Engineer: The site on odorant-binding protein 44 from Matsumurasca onukii is mostly helical and greasy, rich in methionine and leucine, with a few polar side chains among them. A binder has to cover that hydrocarbon without stranding polar groups away from water or a partner.

The target sequence is: MWRLLLIFCLAGASVAECLQFDALIQDAKKKAEECKEKTGAQEDIESSVNNLQVPTSPEGKCMVACVFEEMGLMKGEHMDADAIYTFVKTSAPNLPLGLSMMASVTITKCTQGGSSSDKCENAAEFLNCIAQAAKANEQMLTAMMG

The starting minibinder, 87 residues long, is: MLLALLGGGPSEEAIEAMEKMIEVLEKIAKDVMKKYHELEKKPSGKKSKKKKEVLLDIYEKLAMFVFFLEIMMAMMKAMMAAEEEEE

Folding the sequences together gives this model.
Amino acid sequence: MWRLLLIFCLAGASVAECLQFDALIQDAKKKAEECKEKTGAQEDIESSVNNLQVPTSPEGKCMVACVFEEMGLMKGEHMDADAIYTFVKTSAPNLPLGLSMMASVTITKCTQGGSSSDKCENAAEFLNCIAQAAKANEQMLTAMMG
Amino acid sequence: MLLALLGGGPSEEAIEAMEKMIEVLEKIAKDVMKKYHELEKKPSGKKSKKKKEVLLDIYEKLAMFVFFLEIMMAMMKAMMAAEEEEE
Repeated sequence: MWRLLLIFCLAGASVAECLQFDALIQDAKKKAEECKEKTGAQEDIESSVNNLQVPTSPEGKCMVACVFEEMGLMKGEHMDADAIYTFVKTSAPNLPLGLSMMASVTITKCTQGGSSSDKCENAAEFLNCIAQAAKANEQMLTAMMG
Repeated sequence: MLLALLGGGPSEEAIEAMEKMIEVLEKIAKDVMKKYHELEKKPSGKKSKKKKEVLLDIYEKLAMFVFFLEIMMAMMKAMMAAEEEEE
């Protein structure tokens, strides 16, 4: 996560865009702490965010669903692709073209699943899909840089 | 390797070449997503689903390459700015 933030800032994003991105991450962490209390999850939020760790416990999955609901990213029991696109667009309107393209394809791929009737499973599946995409992209960029 | 292929070092010509390459890649990426959406309009089948997956994979690789070029240009611009300050 922090490596992607550094790459984003070094790729020519303005100081204002980098501060906005950090503020979004801090807001998400705050929502996660509130949802942790509501769901009884035991995961360490700071460690999970820093290491791109996806909860595997039932309580942790419901914490993720709680966060996504608070952010307005779910429609009923499923992730809402249009809401996610809108959130990214309003939260980071000046993304470099390459990052904008990667966000679009990742949202498209990761919202195609989620056939379960369980919102906690669907939210965790989406987060896992995003985390896997982030790890794969980091590895690819490292290989390109040599 | 990429810097060597582009004439070895930061220059305005190298930046212009990368900007033109990004423009071409964006046009290709738009065509890929257009075809993806055309397949979405048709009844879903096993072959159609696989073709859509291939198109998304191509788009993702184009996105990564565009992002890589943007990082390279940002680094070149920073290096050129540092050289001007030394004068």

Analyst: All structures and binding outcomes here are computed predictions, not measurements. The binder starts out using mainly its third helix, from L56 to E70, against the target's P96 to K109 stretch and its A11, M140, L141 and M144. The binder's second helix adds contacts through E26 and Y36.

Engineer: Each round builds on the best design so far, the working design. Quick sanity check on I71W: predicted gain, loss, or wash?

Analyst: A wash, so isoleucine stays. On the binder's third helix, I71 only grazes target M145. The larger tryptophan rests against that methionine, but the added contact brings no evident benefit.

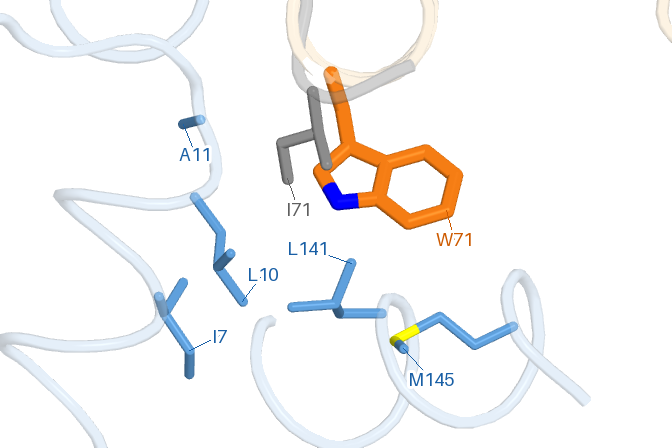
I71W is shown with the old side chain in gray, the new one in orange, and target residues including A11, L141 and M145 in blue. Each close-up shows one of several predicted models, with close polar atoms joined by dashes; some don't hold up in repeat predictions, and the text doesn't count them.

Engineer: Does L56Q strengthen or weaken the modelled complex?

Analyst: It weakens it greatly in the prediction and is dropped. Binder L56 lies against target V105, T108 and K109, while the glutamine variant has no reliable placement. A polar amide probably suits the hydrocarbon parts of those side chains poorly.

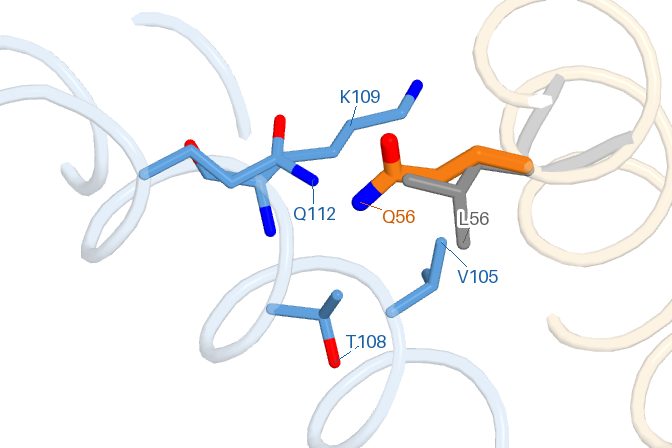
L56Q is overlaid on the earlier pose beside target V105, T108 and K109.

Engineer: Where does the V66I variant land relative to the working design?

Analyst: Above it in predicted binding, so V66I is carried forward. Both side chains contact target L97, G98 and M101 from the third helix. Isoleucine's extra carbon may fill the same hydrophobic space more completely.

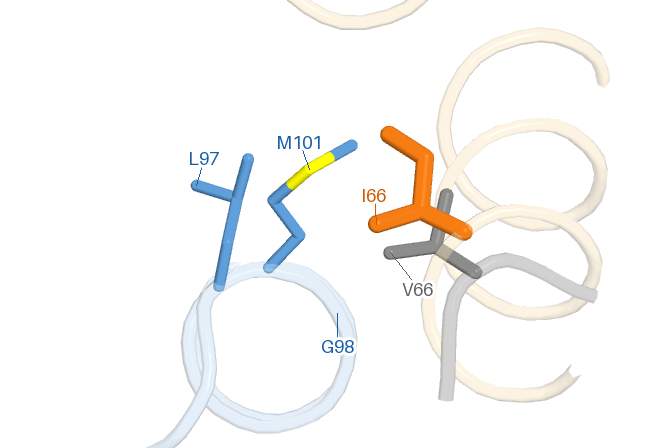
V66I is shown with target L97, G98 and M101.

Engineer: Should E26D/L56I be avoided?

Analyst: Yes, predicted binding drops, and neither is kept. Binder position 26 still touches target L97 as aspartate. I56 retains target K109 but loses V105 and T108, although binder I71 picks up target A11. Isoleucine's branch near the backbone may fit worse than leucine's shape, but the two substitutions aren't separated.

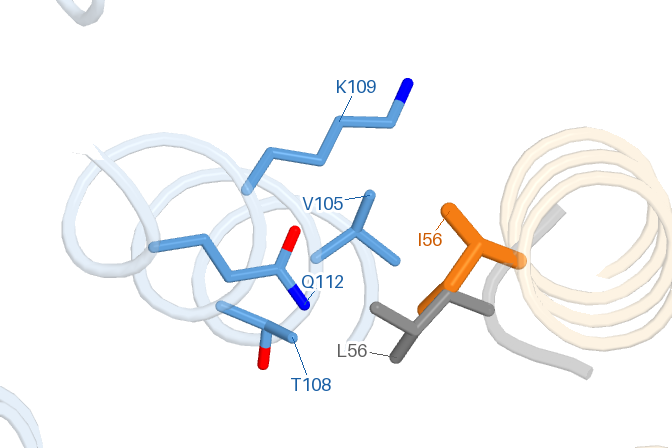
L56I is shown with target V105, T108 and K109.

Engineer: Compare the F68R variant with the working design: which is expected to bind more tightly?

Analyst: Neither; they look equivalent, and F68 stays. Both residues lean on target M144 from the third helix. Arginine's long carbon stem may stand in for the ring while its charge stays in water.

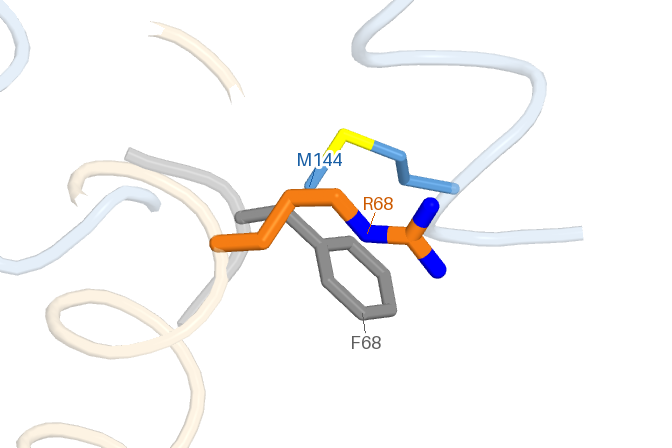
F68R is shown beside target M144.

Engineer: Quick check on E60N/F67L: gain, loss, or wash?

Analyst: A large predicted loss, so the pair is discarded. Binder E60 contacts target V105 and forms a salt bridge with K109, while binder F67 nestles among target I7, G98, L99, M102 and L141. The variant has no dependable pose, and either substitution could be responsible.

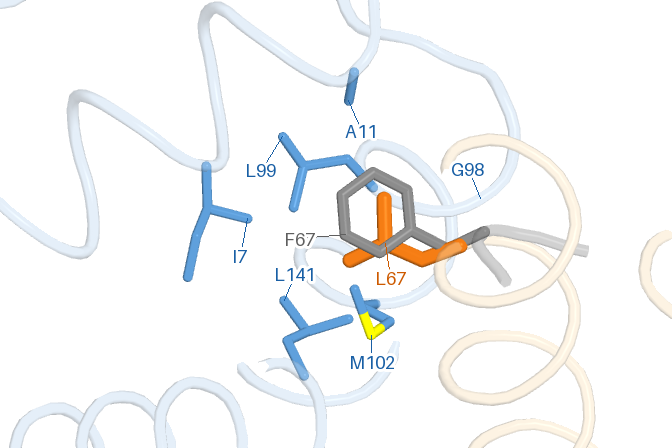
F67L is overlaid on the earlier pose among target I7, G98, L99, M102 and L141.

Engineer: Does M64Q strengthen or weaken the complex?

Analyst: It strengthens the modelled complex and joins the working design. Binder M64 touches target M102 and M140. Glutamine keeps M140 and hydrogen-bonds to target N137, and binder I71 settles against target M145. An amide of about methionine's length plausibly suits a spot that offers a polar partner.

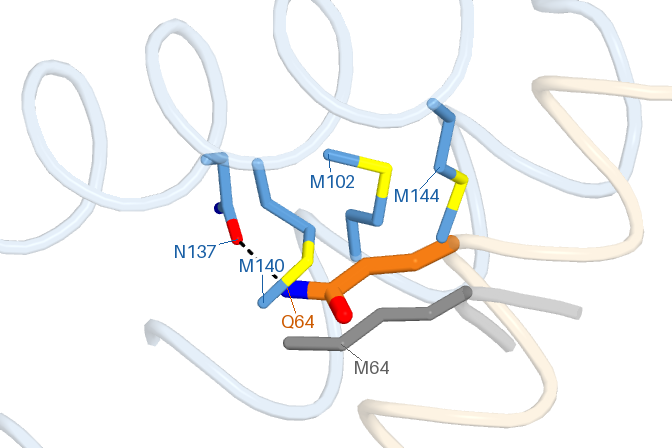
M64Q is shown with target M102, N137 and M140.

Engineer: Where does A29G land relative to the working design?

Analyst: On par in the prediction, so alanine remains. On the binder's second helix, A29 just brushes target M101, and glycine makes no lasting contact. That methyl group seems to contribute little here.

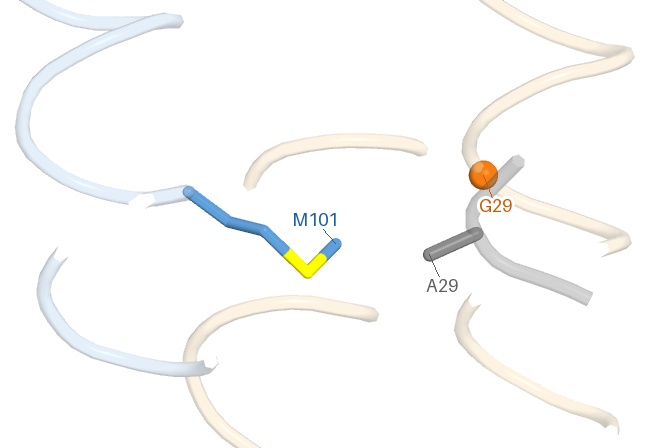
A29G is shown beside target M101.

Engineer: Should F67T be avoided?

Analyst: Yes, predicted binding falls sharply, and F67 stays. Its ring reaches target I7, A11, G98, L99, M102 and L141, whereas the threonine variant can't be placed with confidence. A short, partly polar side chain presumably leaves that hydrophobic pocket unfilled.

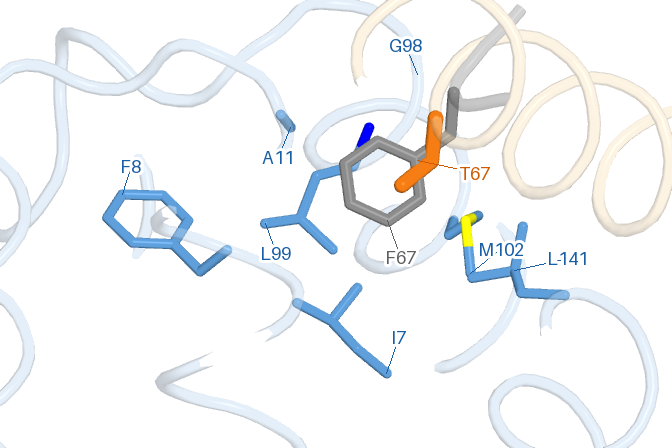
F67T is overlaid on the earlier pose among target A11, L99, M102 and L141.

Engineer: Which is predicted to bind more tightly, the L56D variant or the working design?

Analyst: The working design, by a wide margin, so it stands. Leucine covers target V105, T108 and K109, and aspartate yields no trustworthy pose. Even with that lysine nearby to attract an acid, the patch appears to need nonpolar packing.

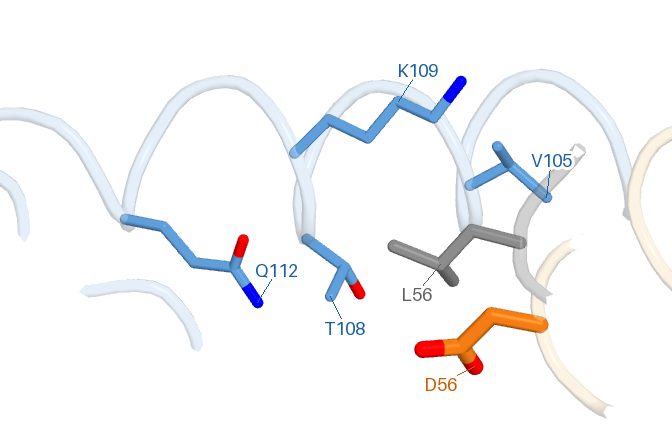
L56D is shown with target V105, T108 and K109.

Engineer: Quick sanity check on A63G: gain, loss, or wash?

Analyst: A predicted gain, and it is kept. On the third helix, alanine presses on target M101 and M102, while glycine only skims those and G98. Binder A29 now meets target M101, binder F67 trades target A11 for F8, and binder E70 loses its packing against target L97. Removing the methyl may let the helices reseat, though the contacts don't clearly explain the gain.

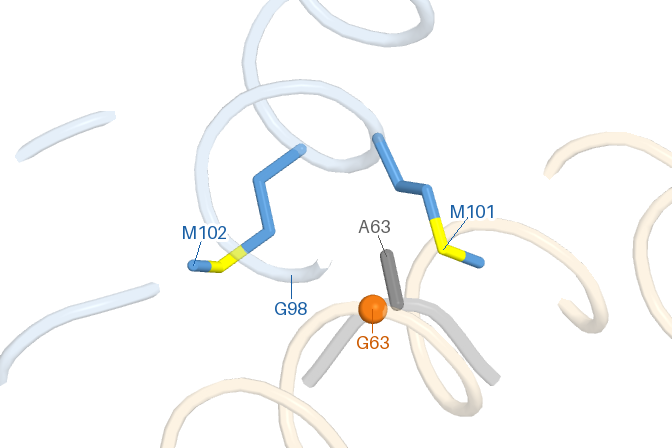
A63G is shown with target G98, M101 and M102.

Engineer: Does E60N/E83L strengthen or weaken the complex?

Analyst: It strengthens the predicted complex, and both are carried forward. Binder N60 keeps target V105 and exchanges the K109 salt bridge for a hydrogen bond to target N137. Position 83, near the end of the binder's third helix, has no stable target contact as either residue. The new bond may help, but neither substitution is tested alone.

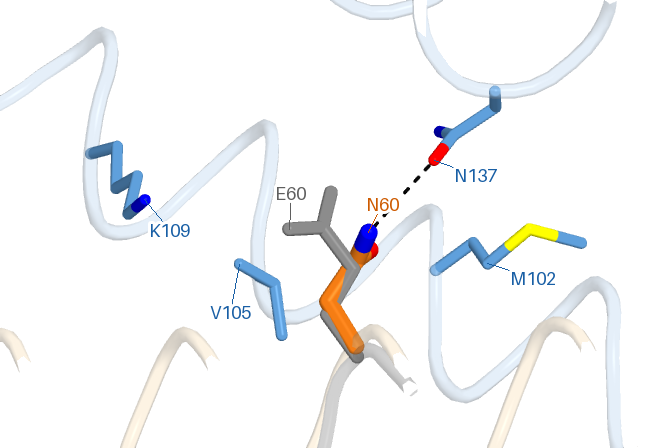
E60N is shown with target V105, K109 and N137.

Engineer: Where does F67L alone land relative to the working design?

Analyst: Far below it in predicted binding, so it is rejected. Binder F67 now contacts target F8, P96, G98, L99, M102 and L141, and leucine gives no reliable pose. Hydrophobicity alone seems insufficient without the ring's size and flat shape. This could also account for the earlier E60N/F67L loss.

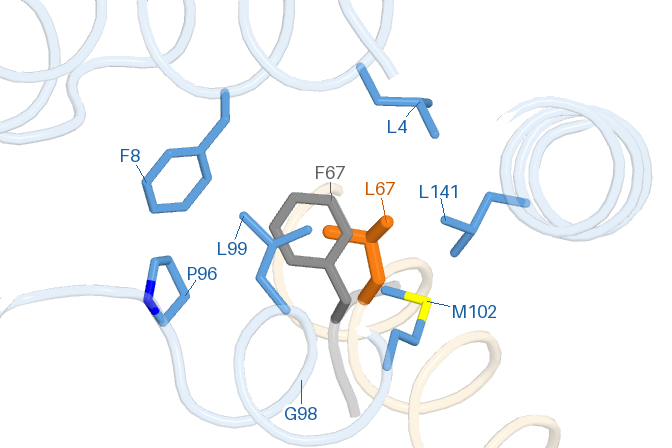
F67L is overlaid on the earlier pose among target F8, P96, L99, M102 and L141.

Engineer: Should M75A be avoided?

Analyst: Yes, computed binding drops steeply, and M75 stays. This third-helix methionine touches target A11, and the alanine variant finds no convincing placement. So modest a contact hardly explains the size of the loss; the long side chain might also support the binder's own fold.

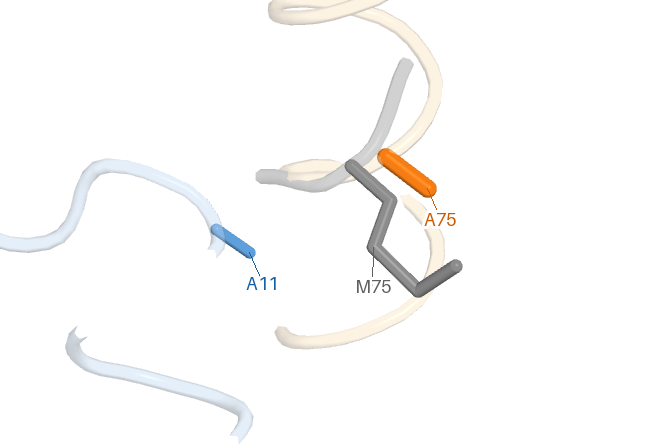
M75A is overlaid on the earlier pose beside target A11.

Engineer: Compare M1L/F67L with the working design: which is expected to bind more tightly?

Analyst: The working design, by far, and it is unchanged. Binder M1 sits in a loop without a persistent target contact, while F67 fills the pocket around target L99 and M102. The variant's pose is uncertain, as with F67L alone, so losing the ring is the likely cause.

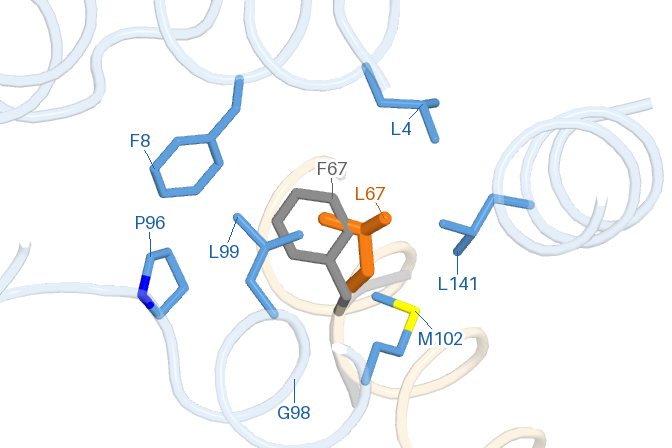
F67L is overlaid on the earlier pose near target F8, L99, M102 and L141.

Engineer: Quick check on A4P/M75A: gain, loss, or wash?

Analyst: A large predicted loss, so neither is adopted. A4, in the binder's first helix, has no regular target contact, binder M75 meets target A11, and the variant has no dependable placement. Proline can break a helix, but M75A alone already produces this kind of loss.

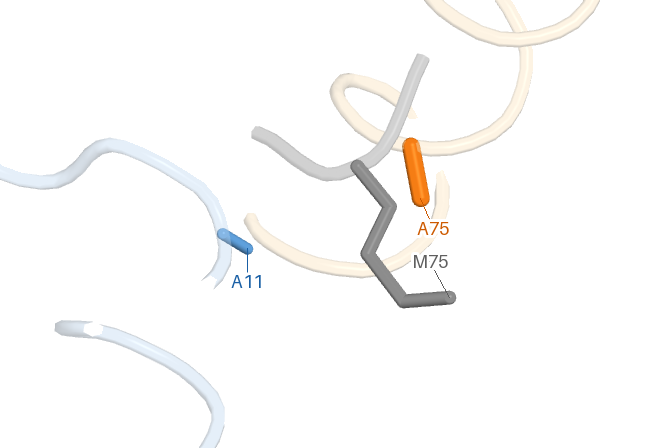
M75A is overlaid on the earlier pose next to target A11.

Engineer: Does E23K/F67L strengthen or weaken the complex?

Analyst: It severely weakens the modelled complex and is set aside. E23, on the binder's second helix, doesn't consistently engage the target, and no reliable pose emerges. Taking the binder's ring away from target L99, M102 and their neighbours probably masks any effect of the charge reversal.

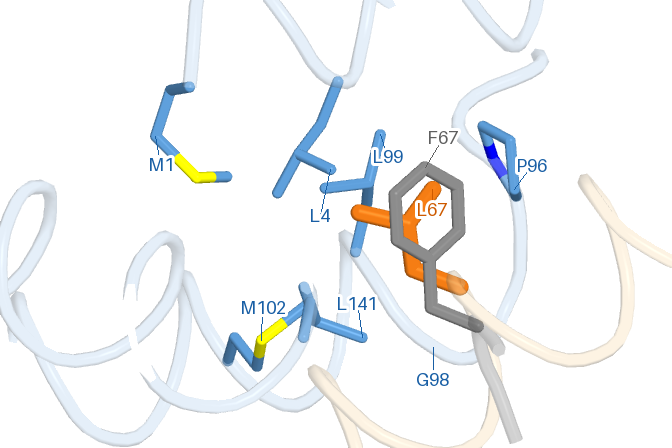
F67L is overlaid on the earlier pose near target P96, L99, M102 and L141.

Engineer: Where does A29V land relative to the working design?

Analyst: Far below it in the prediction, so alanine is retained. Binder A29 now rests on target M101, and the valine variant can't be confidently positioned. Since glycine is tolerated in an earlier design, crowding by the branched side chain is a reasonable guess.

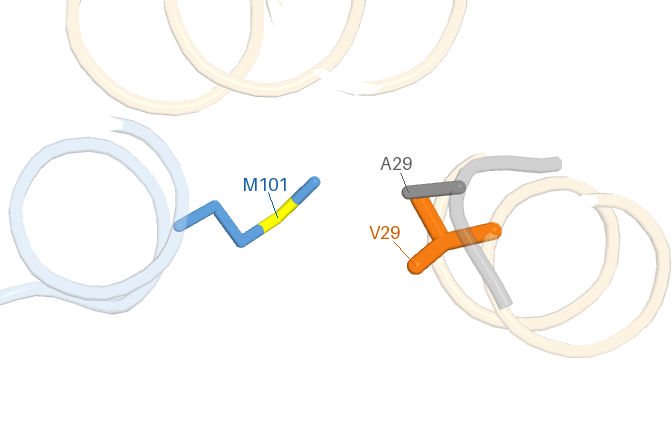
A29V is shown beside target M101.

Engineer: Which design is best overall?

Analyst: The one carrying E60N/A63G/M64Q/V66I/E83L. Its predicted binding is far better than the start's, and its interface is modelled with confidence.

Its sequence is: MLLALLGGGPSEEAIEAMEKMIEVLEKIAKDVMKKYHELEKKPSGKKSKKKKEVLLDIYNKLGQFIFFLEIMMAMMKAMMAALEEEE

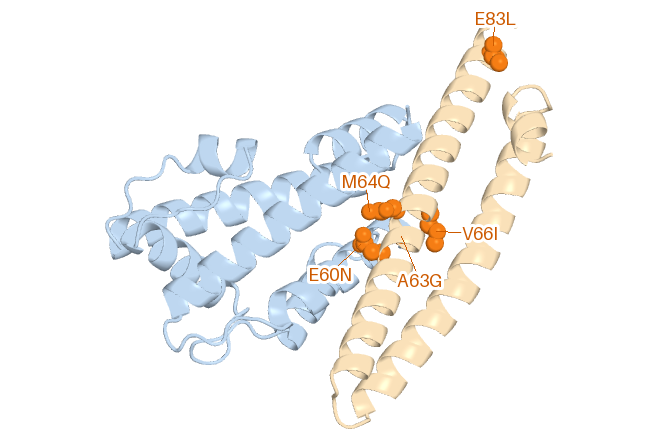
The final complex shows the target in pale blue, the binder in pale orange, and side chains that differ from the start as orange spheres.

Engineer: What does this target want from a binder?

Analyst: The predictions favor a helix anchored by phenylalanine at binder position 67, in the pocket around target L99, M102 and L141. They also favor leucine at 56 against target T108 and K109, isoleucine at 66 against target L97, G98 and M101, and methionine at 75 by target A11. Small residues suit the positions facing target M101, with glycine at 63 and alanine at 29.

Polar groups appear welcome where they have partners. In the final model, binder Q64 and N60 hydrogen-bond to target N137, though N60's benefit is seen only alongside E83L. Binder E70 bonds to the backbone of target L97 and G98, and binder D57 pairs with target K109, but neither position is varied. Arginine at 68 and tryptophan at 71 are tolerated without gain. The predictions argue against replacing the ring at 67 with a smaller side chain, putting a polar or charged residue at 56, trimming 75 to alanine, or enlarging 29 to valine.